Student: The target is a DUF3024 domain-containing protein from Bacteroidota: MTEGKTIDFTEAQIKQFVESKRPPVEIRNKVDIGYTYNNNVLEIFEMRPRWNNPSEFIQSPIAKARYVKSKELWKLYWKRASGKWEAYDTETDIKGADQMLKVIGEDKYGCFWG

The starting minibinder is: QDYDFDPGNPRDFAIFLEYLDNARYALLHGEEVSQEDIDVLYAFYDDFESEPYPPYAIDYNRLKRILRKLQ

Backbone model:
């Protein structure tokens, strides 16, 4: 990311991707998809009511992506049942946000969406 | 398997997540998932299929995708 344009364009791509994954508006009070993007780190998560207390919402991690400036590439992580983020090393040389989002969306091995 | 899993029970759900996690890890690394573990995942699948769609829709879809990949 050499200029502010890349950062702004990157978040626009992320927002569009996440919007495409959101459920129909009429069920968003039961399940939804959200993200945070700051400091070159993207986290994507699902949101749903807690099963035994529906007034409380929980966020369940789906994916994490970090842009490593020194290497000019994205590193991906998936969440283990232990609660730890594990490196997603089957995809290397992910240079663009578009490729990073494509890998998460395709979920070749079921590590992100199941 | 002789498990009577309730996906709404936090303890049973944690067990489900561990089996799902192990299957994901095996798939990622090109490793075999034992038939015993596959049988347990199918038992979860049967339990999820009998539940009302929300709030377990995401968990059910994740399990379906994993079972498809293990075929």
């Amino acid at each position: 990311m050499t200029e502010g344009k890349t950062i702004d364009f990157t978040e626009a791509q992320i927002k569009q991707f996440v919007e495409s994954k959101r459920p129909p508006v009429e069920i968003r009070n039961k399940v939804d998809i959200g993200y945070t993007y700051n400091n070159n780190v993207l986290e994507i998560f699902e949101m749903r009511p807690r099963w035994n207390n529906p007034s409380e919402f929980i966020q369940s991690p789906i994916a994490k992506a970090r842009y490593v400036k020194s290497k000019e590439l994205w590193k991906l992580y998936w969440k283990r049942a232990s609660g730890k983020w594990e490196a997603y090393d089957t995809e290397t040389d992910i240079k663009g946000a578009d490729q990073m989002l494509k890998v998460i969306g395709e979920d070749k091995y079921g590590c992100f969406w199941g | 398997q002789d498990y009577d899993f309730d996906p709404g029970n936090p303890r049973d759900f944690a067990i489900f997540l561990e089996y799902l996690d192990n299957a994901r890890y095996a798939l990622l690394h090109g490793e075999e998932v034992s038939q015993e573990d596959i049988d347990v995942l199918y038992a979860f699948y049967d339990d999820f299929e009998s539940e009302p769609y929300p709030p377990y829709a995401i968990d059910y879809n994740r399990l379906k995708r994993i079972l498809r990949k293990l075929q």

Tutor: All structures and binding effects here are computed predictions, not experimental measurements.

Student: The first mutant changes the binder's R to K at position 24 and P to E at position 54. What happens?

Tutor: It is predicted to bind more tightly and becomes the current lead. In helix 1, K24 keeps arginine's contacts with target W78, G110 and C111, but its hydrogen bond moves from the backbone of G110 to that of G114. In helix 3, E54 only grazes target K30, which proline rested against. Either replacement could be responsible.

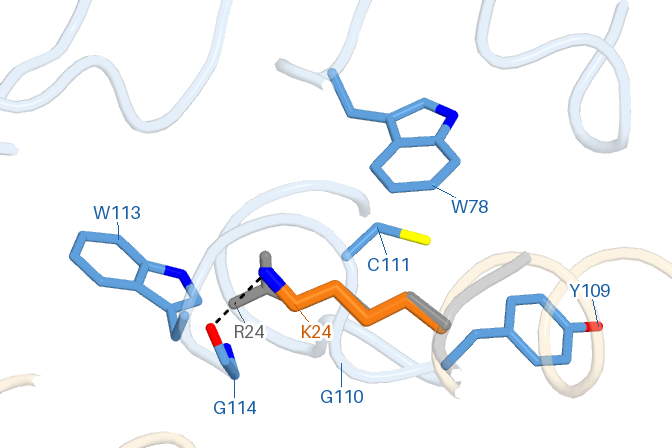
R to K at position 24 near target W78, G110 and G114, with the old side chain gray, the new one orange and target residues blue. Here and below, any dashes link polar atoms that lie close in one sampled model; the description keeps to bonds found in a majority of the models.

Student: What about D to I at position 21, Y to F at 25 and L to D at 27?

Tutor: The calculation strongly disfavors this and finds no reliable binding arrangement. Binder D21 had a salt bridge to target R80 and a hydrogen bond to A81's backbone, and isoleucine's side chain can make neither. Y25 lay against target W78 and R80, and L27 against Y109, so several contacts are disturbed together.

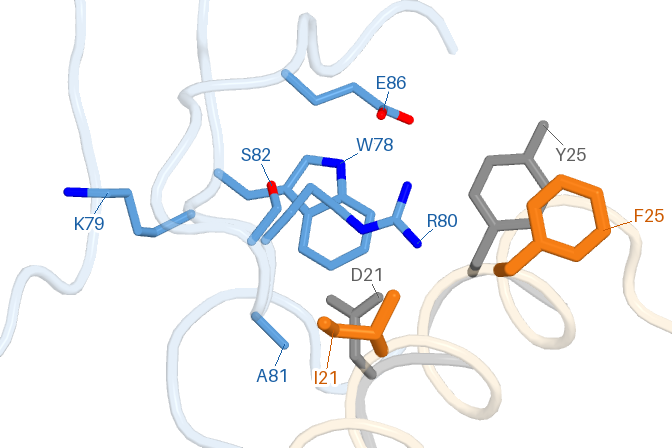
D to I at position 21 and Y to F at 25, overlaid on the earlier pose near target W78, R80 and A81.

Student: And D to E at position 21, L to V at 27 and R to A at 62?

Tutor: This mutant is much less likely to bind, by the model, and its placement is uncertain. Alanine cannot keep the salt bridge from binder R62 to target E46, while the other replacements alter side-chain reach toward target R80 and Y109.

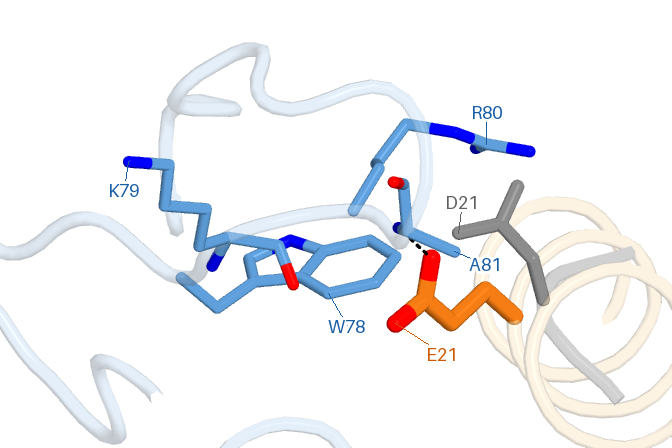
D to E at position 21 near target R80 and A81.

Student: Suppose we change L to D at position 27, R to V at 65 and K to R at 69.

Tutor: That is computed to be very unfavorable, with no dependable pose. Binder R65 hydrogen-bonded to the backbone of target W113, which valine's side chain cannot do, and K69 to those of D107 and K108. Aspartate also puts a charge where leucine met target Y109. Any of these could matter.

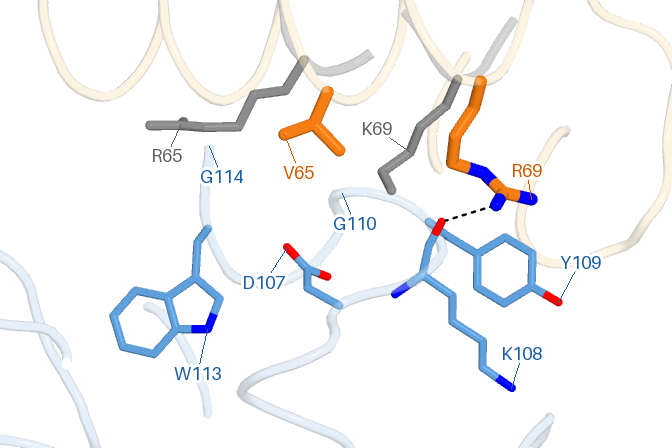
K to R at position 69 and R to V at 65 near target D107, K108 and W113.

Student: How do D to E at position 59 and R to Q at 62 fare?

Tutor: They are predicted to be deleterious. Salt bridges disappear between binder 59 and target R48, and between binder 62 and target E46. Glutamine lies against target W113 and G114 but has no charge. Glutamate keeps its charge yet hardly reaches R48, suggesting that geometry matters too.

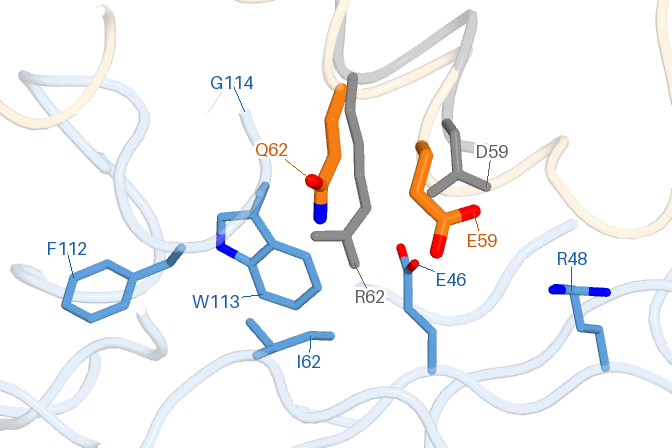
R to Q at position 62 and D to E at 59 near target E46 and R48.

Student: What of D to Q at position 21 and Y to W at 25?

Tutor: The mutant is predicted to bind far more weakly, without a trustworthy pose. Glutamine gives up the charge that paired with target R80, and tryptophan may crowd W78 and R80.

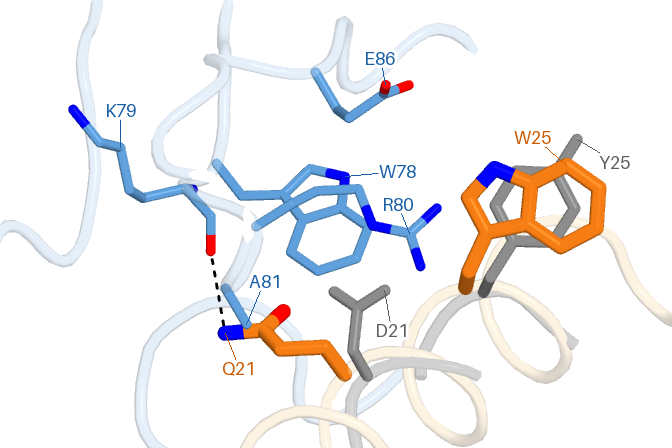
D to Q at position 21 and Y to W at 25 near target W78 and R80.

Student: Then L to I at position 20, I to M at 66 and K to R at 69?

Tutor: The calculation disfavors them. Binder I66 nestled against target G110 and G114, whereas methionine makes no lasting contact, and position 20 loses its faint touch on G114. R69 preserves lysine's hydrogen bonds, so lost packing seems the likelier cause.

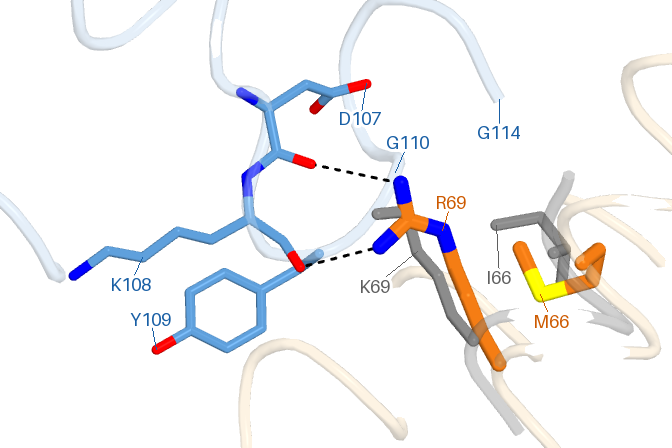
K to R at position 69 and I to M at 66 near target K108, G110 and G114.

Student: What happens with L to F at position 28 and R to K at 62?

Tutor: This mutant is more likely to bind, by the model, and both replacements enter the current lead. In helix 1, F28 meets the same target residues as leucine: W78, Y88, T90, Y109 and C111. A larger ring plausibly fills this aromatic pocket better. K62 retains the bridge to target E46, though it sits near the like-charged R48. Their contributions cannot be separated.

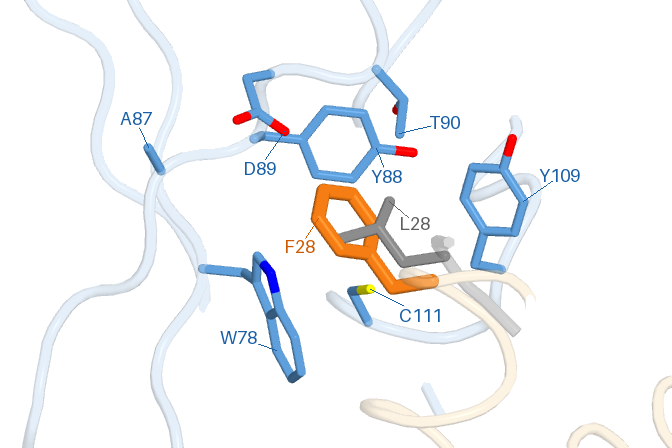
L to F at position 28 among target W78, Y88, T90, Y109 and C111.

Student: And P to L at position 7 with E to S at 54?

Tutor: The pair is predicted to be neutral, so the current lead stays. Binder loop position 7 has no stable target contact either way. Serine gives up the salt bridge that E54 now makes with target K30, but nearby binder residues gain contacts and may compensate.

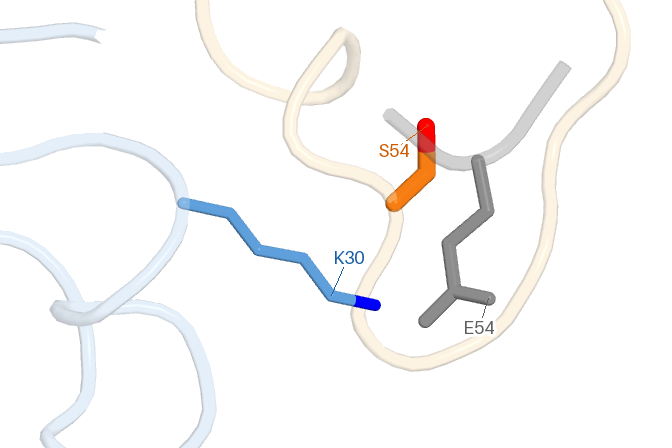
E to S at position 54 near target K30.

Student: How about Y to F at position 56 and D to N at 59?

Tutor: Weaker binding is predicted. Binder Y56 only brushed target R48, whereas D59 formed a salt bridge with it, and both contacts vanish. Asparagine is about aspartate's size, which points to the missing charge, although the bridge from binder E54 to target K30 also goes.

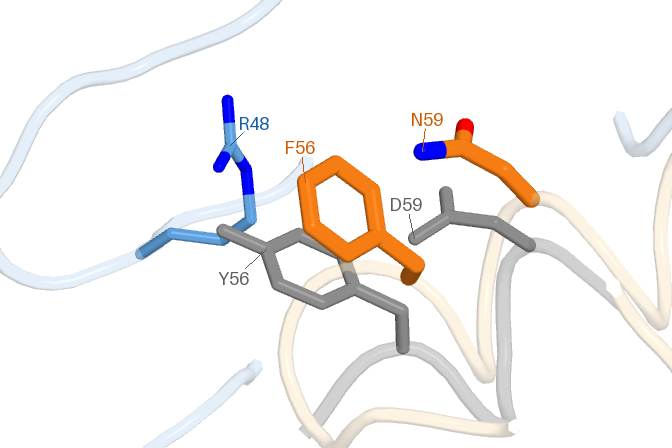
D to N at position 59 and Y to F at 56 near target R48.

Student: What about G to E at position 8, K to R at 24 and E to G at 54?

Tutor: The computed outcome is essentially unchanged, and none is kept. Binder R24 regains its hydrogen bond to target G110, position 8 loses a glancing contact with target W51, and G54 cannot bridge to target K30. Either basic residue seems acceptable at 24.

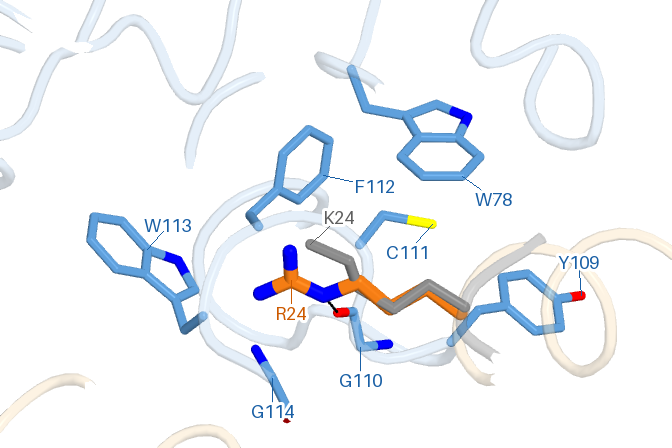
K to R at position 24 near target W78, G110 and C111.

Student: Consider Y to F at position 25, Y to R at 56 and K to N at 69.

Tutor: They are predicted to be strongly deleterious. Binder F25 still lies against target R80 and E86 and adds W78, while R56 makes no persistent contact. The shorter N69 loses lysine's hydrogen bonds to target D107 and K108 and only skims that loop. This may contribute, but the contacts don't fully explain so large a drop.

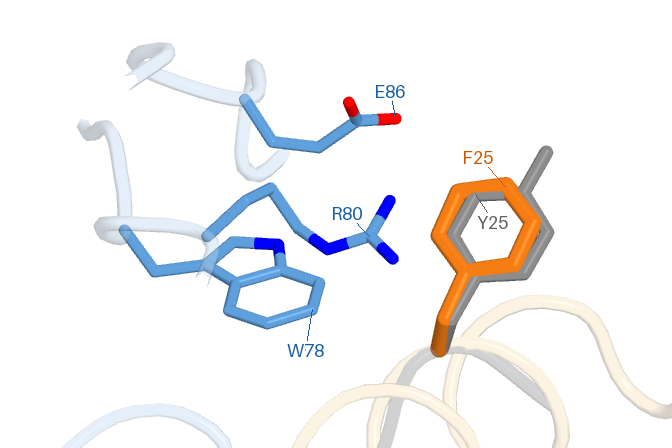
Y to F at position 25 near target W78, R80 and E86.

Student: And K to Y at position 24 with F to Y at 28?

Tutor: Binding is much less likely, by the model, and no convincing pose emerges. Both binder positions adjoined target W78 and C111. A rigid ring may not fit where flexible lysine did, and position 28 gains a polar hydroxyl.

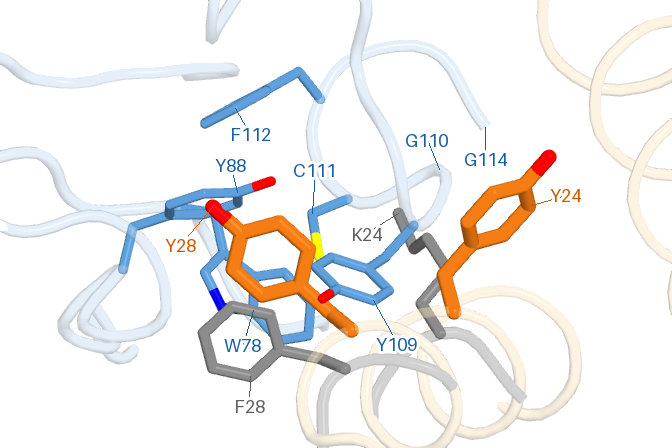
F to Y at position 28 and K to Y at 24, overlaid on the earlier pose near target W78, Y88 and C111.

Student: What if F to Y at position 28 comes with K to R at 62?

Tutor: That is computed to be highly unfavorable. Binder Y28 hydrogen-bonds to the backbones of target A87 and D89 but loses W78. R62 lacks the salt bridge to target E46 here, although arginine made it in earlier designs, so the binder may have shifted.

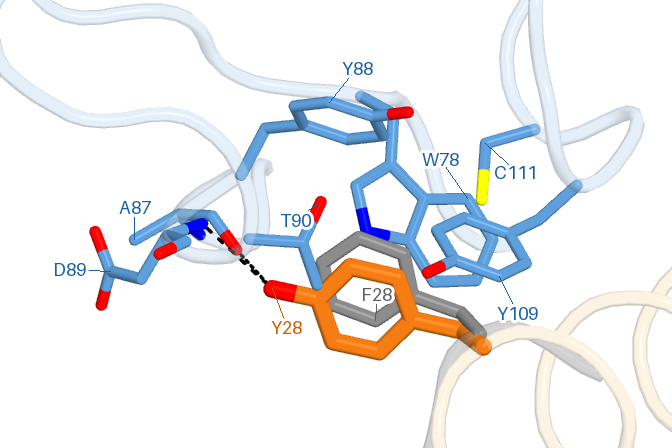
F to Y at position 28 near target W78, A87 and D89.

Student: How do D to Y at position 21, D to E at 59 and R to T at 65 do?

Tutor: Far weaker binding is predicted, with no credible placement. The original binder residues bridged to target R80, bridged to R48 and hydrogen-bonded to W113, respectively, so this mutant puts separate polar anchors at risk together.

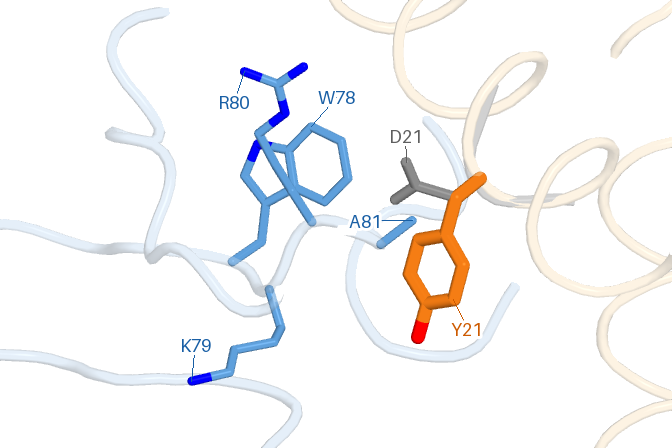
D to Y at position 21 near target R80 and A81.

Student: And G to S at position 8 with F to Y at 28?

Tutor: This is disfavored by the calculation. Binder position 8 loses only a faint contact with target W51. Y28 again trades target W78 for hydrogen bonds to A87 and D89. Every mutant carrying Y28 falls behind, suggesting that the ring's contact with W78 is worth more than those bonds.

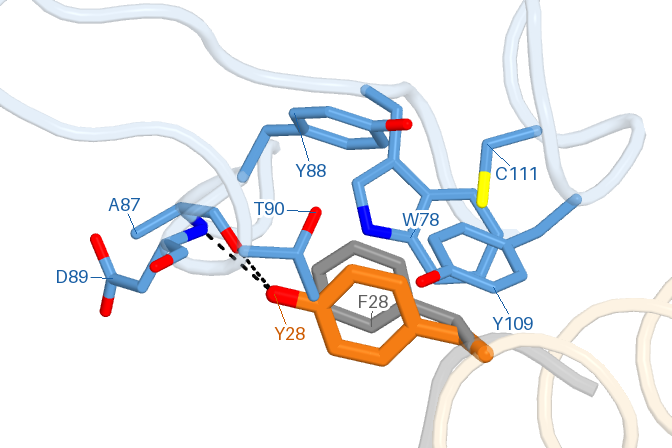
F to Y at position 28 near target W78, A87 and D89.

Student: What about L to E at position 17, P to G at 55 and I to L at 58?

Tutor: These are predicted to be beneficial, and the mutant becomes the current lead. In helix 3, L58 extends isoleucine's contact with target V31 to I33 and E46, so its different branching may suit this partly hydrophobic strand surface. Binder E17 and G55 touch the target only lightly, though glycine could let the helix settle differently. No replacement is tested alone.

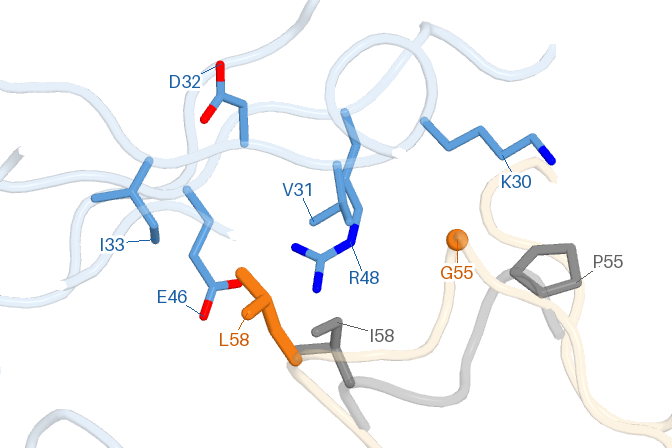
I to L at position 58 and P to G at 55 near target V31, I33 and E46.

Student: Suppose we take L to M at position 27, K to R at 62 and I to R at 66.

Tutor: The calculation heavily disfavors this and yields no reliable pose. Binder L27 hardly met target Y109, and arginine at 62 has paired with target E46 before. That casts suspicion on R66, a long, charged residue where isoleucine fitted against target G110 and G114.

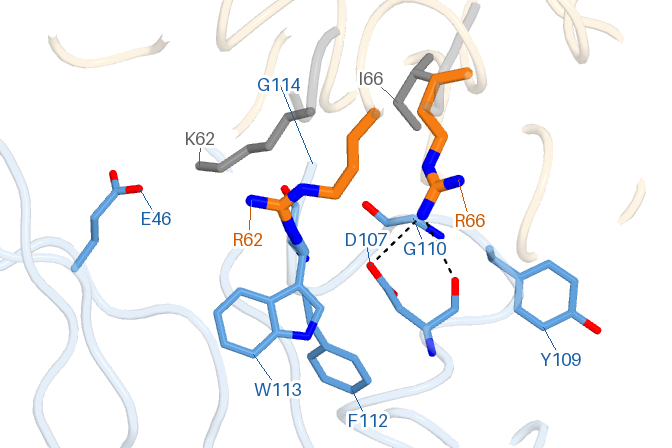
K to R at position 62 and I to R at 66 near target E46, G110 and G114.

Student: And D to E at position 21 with Y to F at 53?

Tutor: The mutant is predicted to bind much more weakly. Binder loop position 53 loses only a marginal contact with target K30. E21 still touches target A81 but loses the hydrogen bond to it and the salt bridge to R80. Aspartate's shorter reach probably matters as well as its charge.

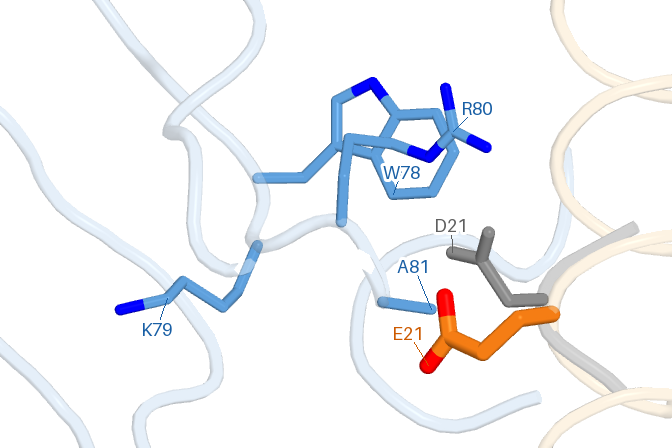
D to E at position 21 near target R80 and A81.

Student: Which design comes out best overall?

Tutor: The current lead, carrying E17, K24, F28, E54, G55, L58 and K62, is strongly favored over the start and has a confidently predicted interface: QDYDFDPGNPRDFAIFEEYLDNAKYALFHGEEVSQEDIDVLYAFYDDFESEPYEGYALDYNKLKRILRKLQ

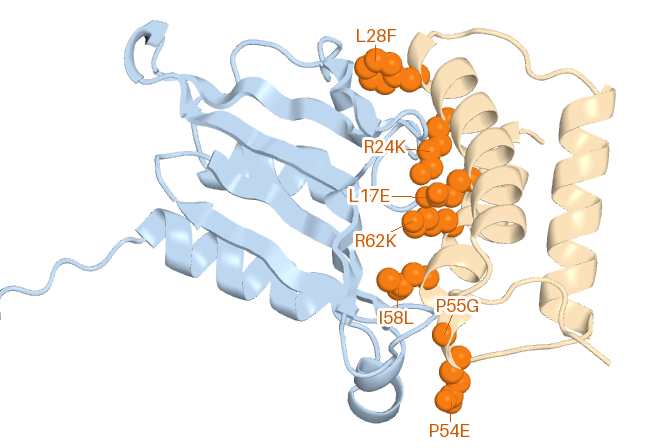
The final complex, with the target pale blue, the binder pale orange and side chains that differ from the start as orange spheres.

Student: So what does this target want from a binder?

Tutor: On binder helix 1, the predictions favor a short acid, D21, for target R80 and A81, and a nonpolar ring, F28, in the pocket around target W78, Y88 and Y109. Between them, lysine or arginine at 24 lies against target W78, and Y25 against R80.

On helix 3, they favor L58 against target V31 and I33, D59 paired with target R48, and a positive residue at 62, lysine in the best design, for target E46. Binder R65, I66 and K69 hold the target's C-terminal loop through backbone hydrogen bonds and close packing. Binder position 54 is more forgiving.

The predictions argue against replacing D21, lengthening or neutralizing D59, removing the charge at 62, adding a hydroxyl at 28, or putting a long side chain at 66. These preferences are inferences, since every mutant combines replacements.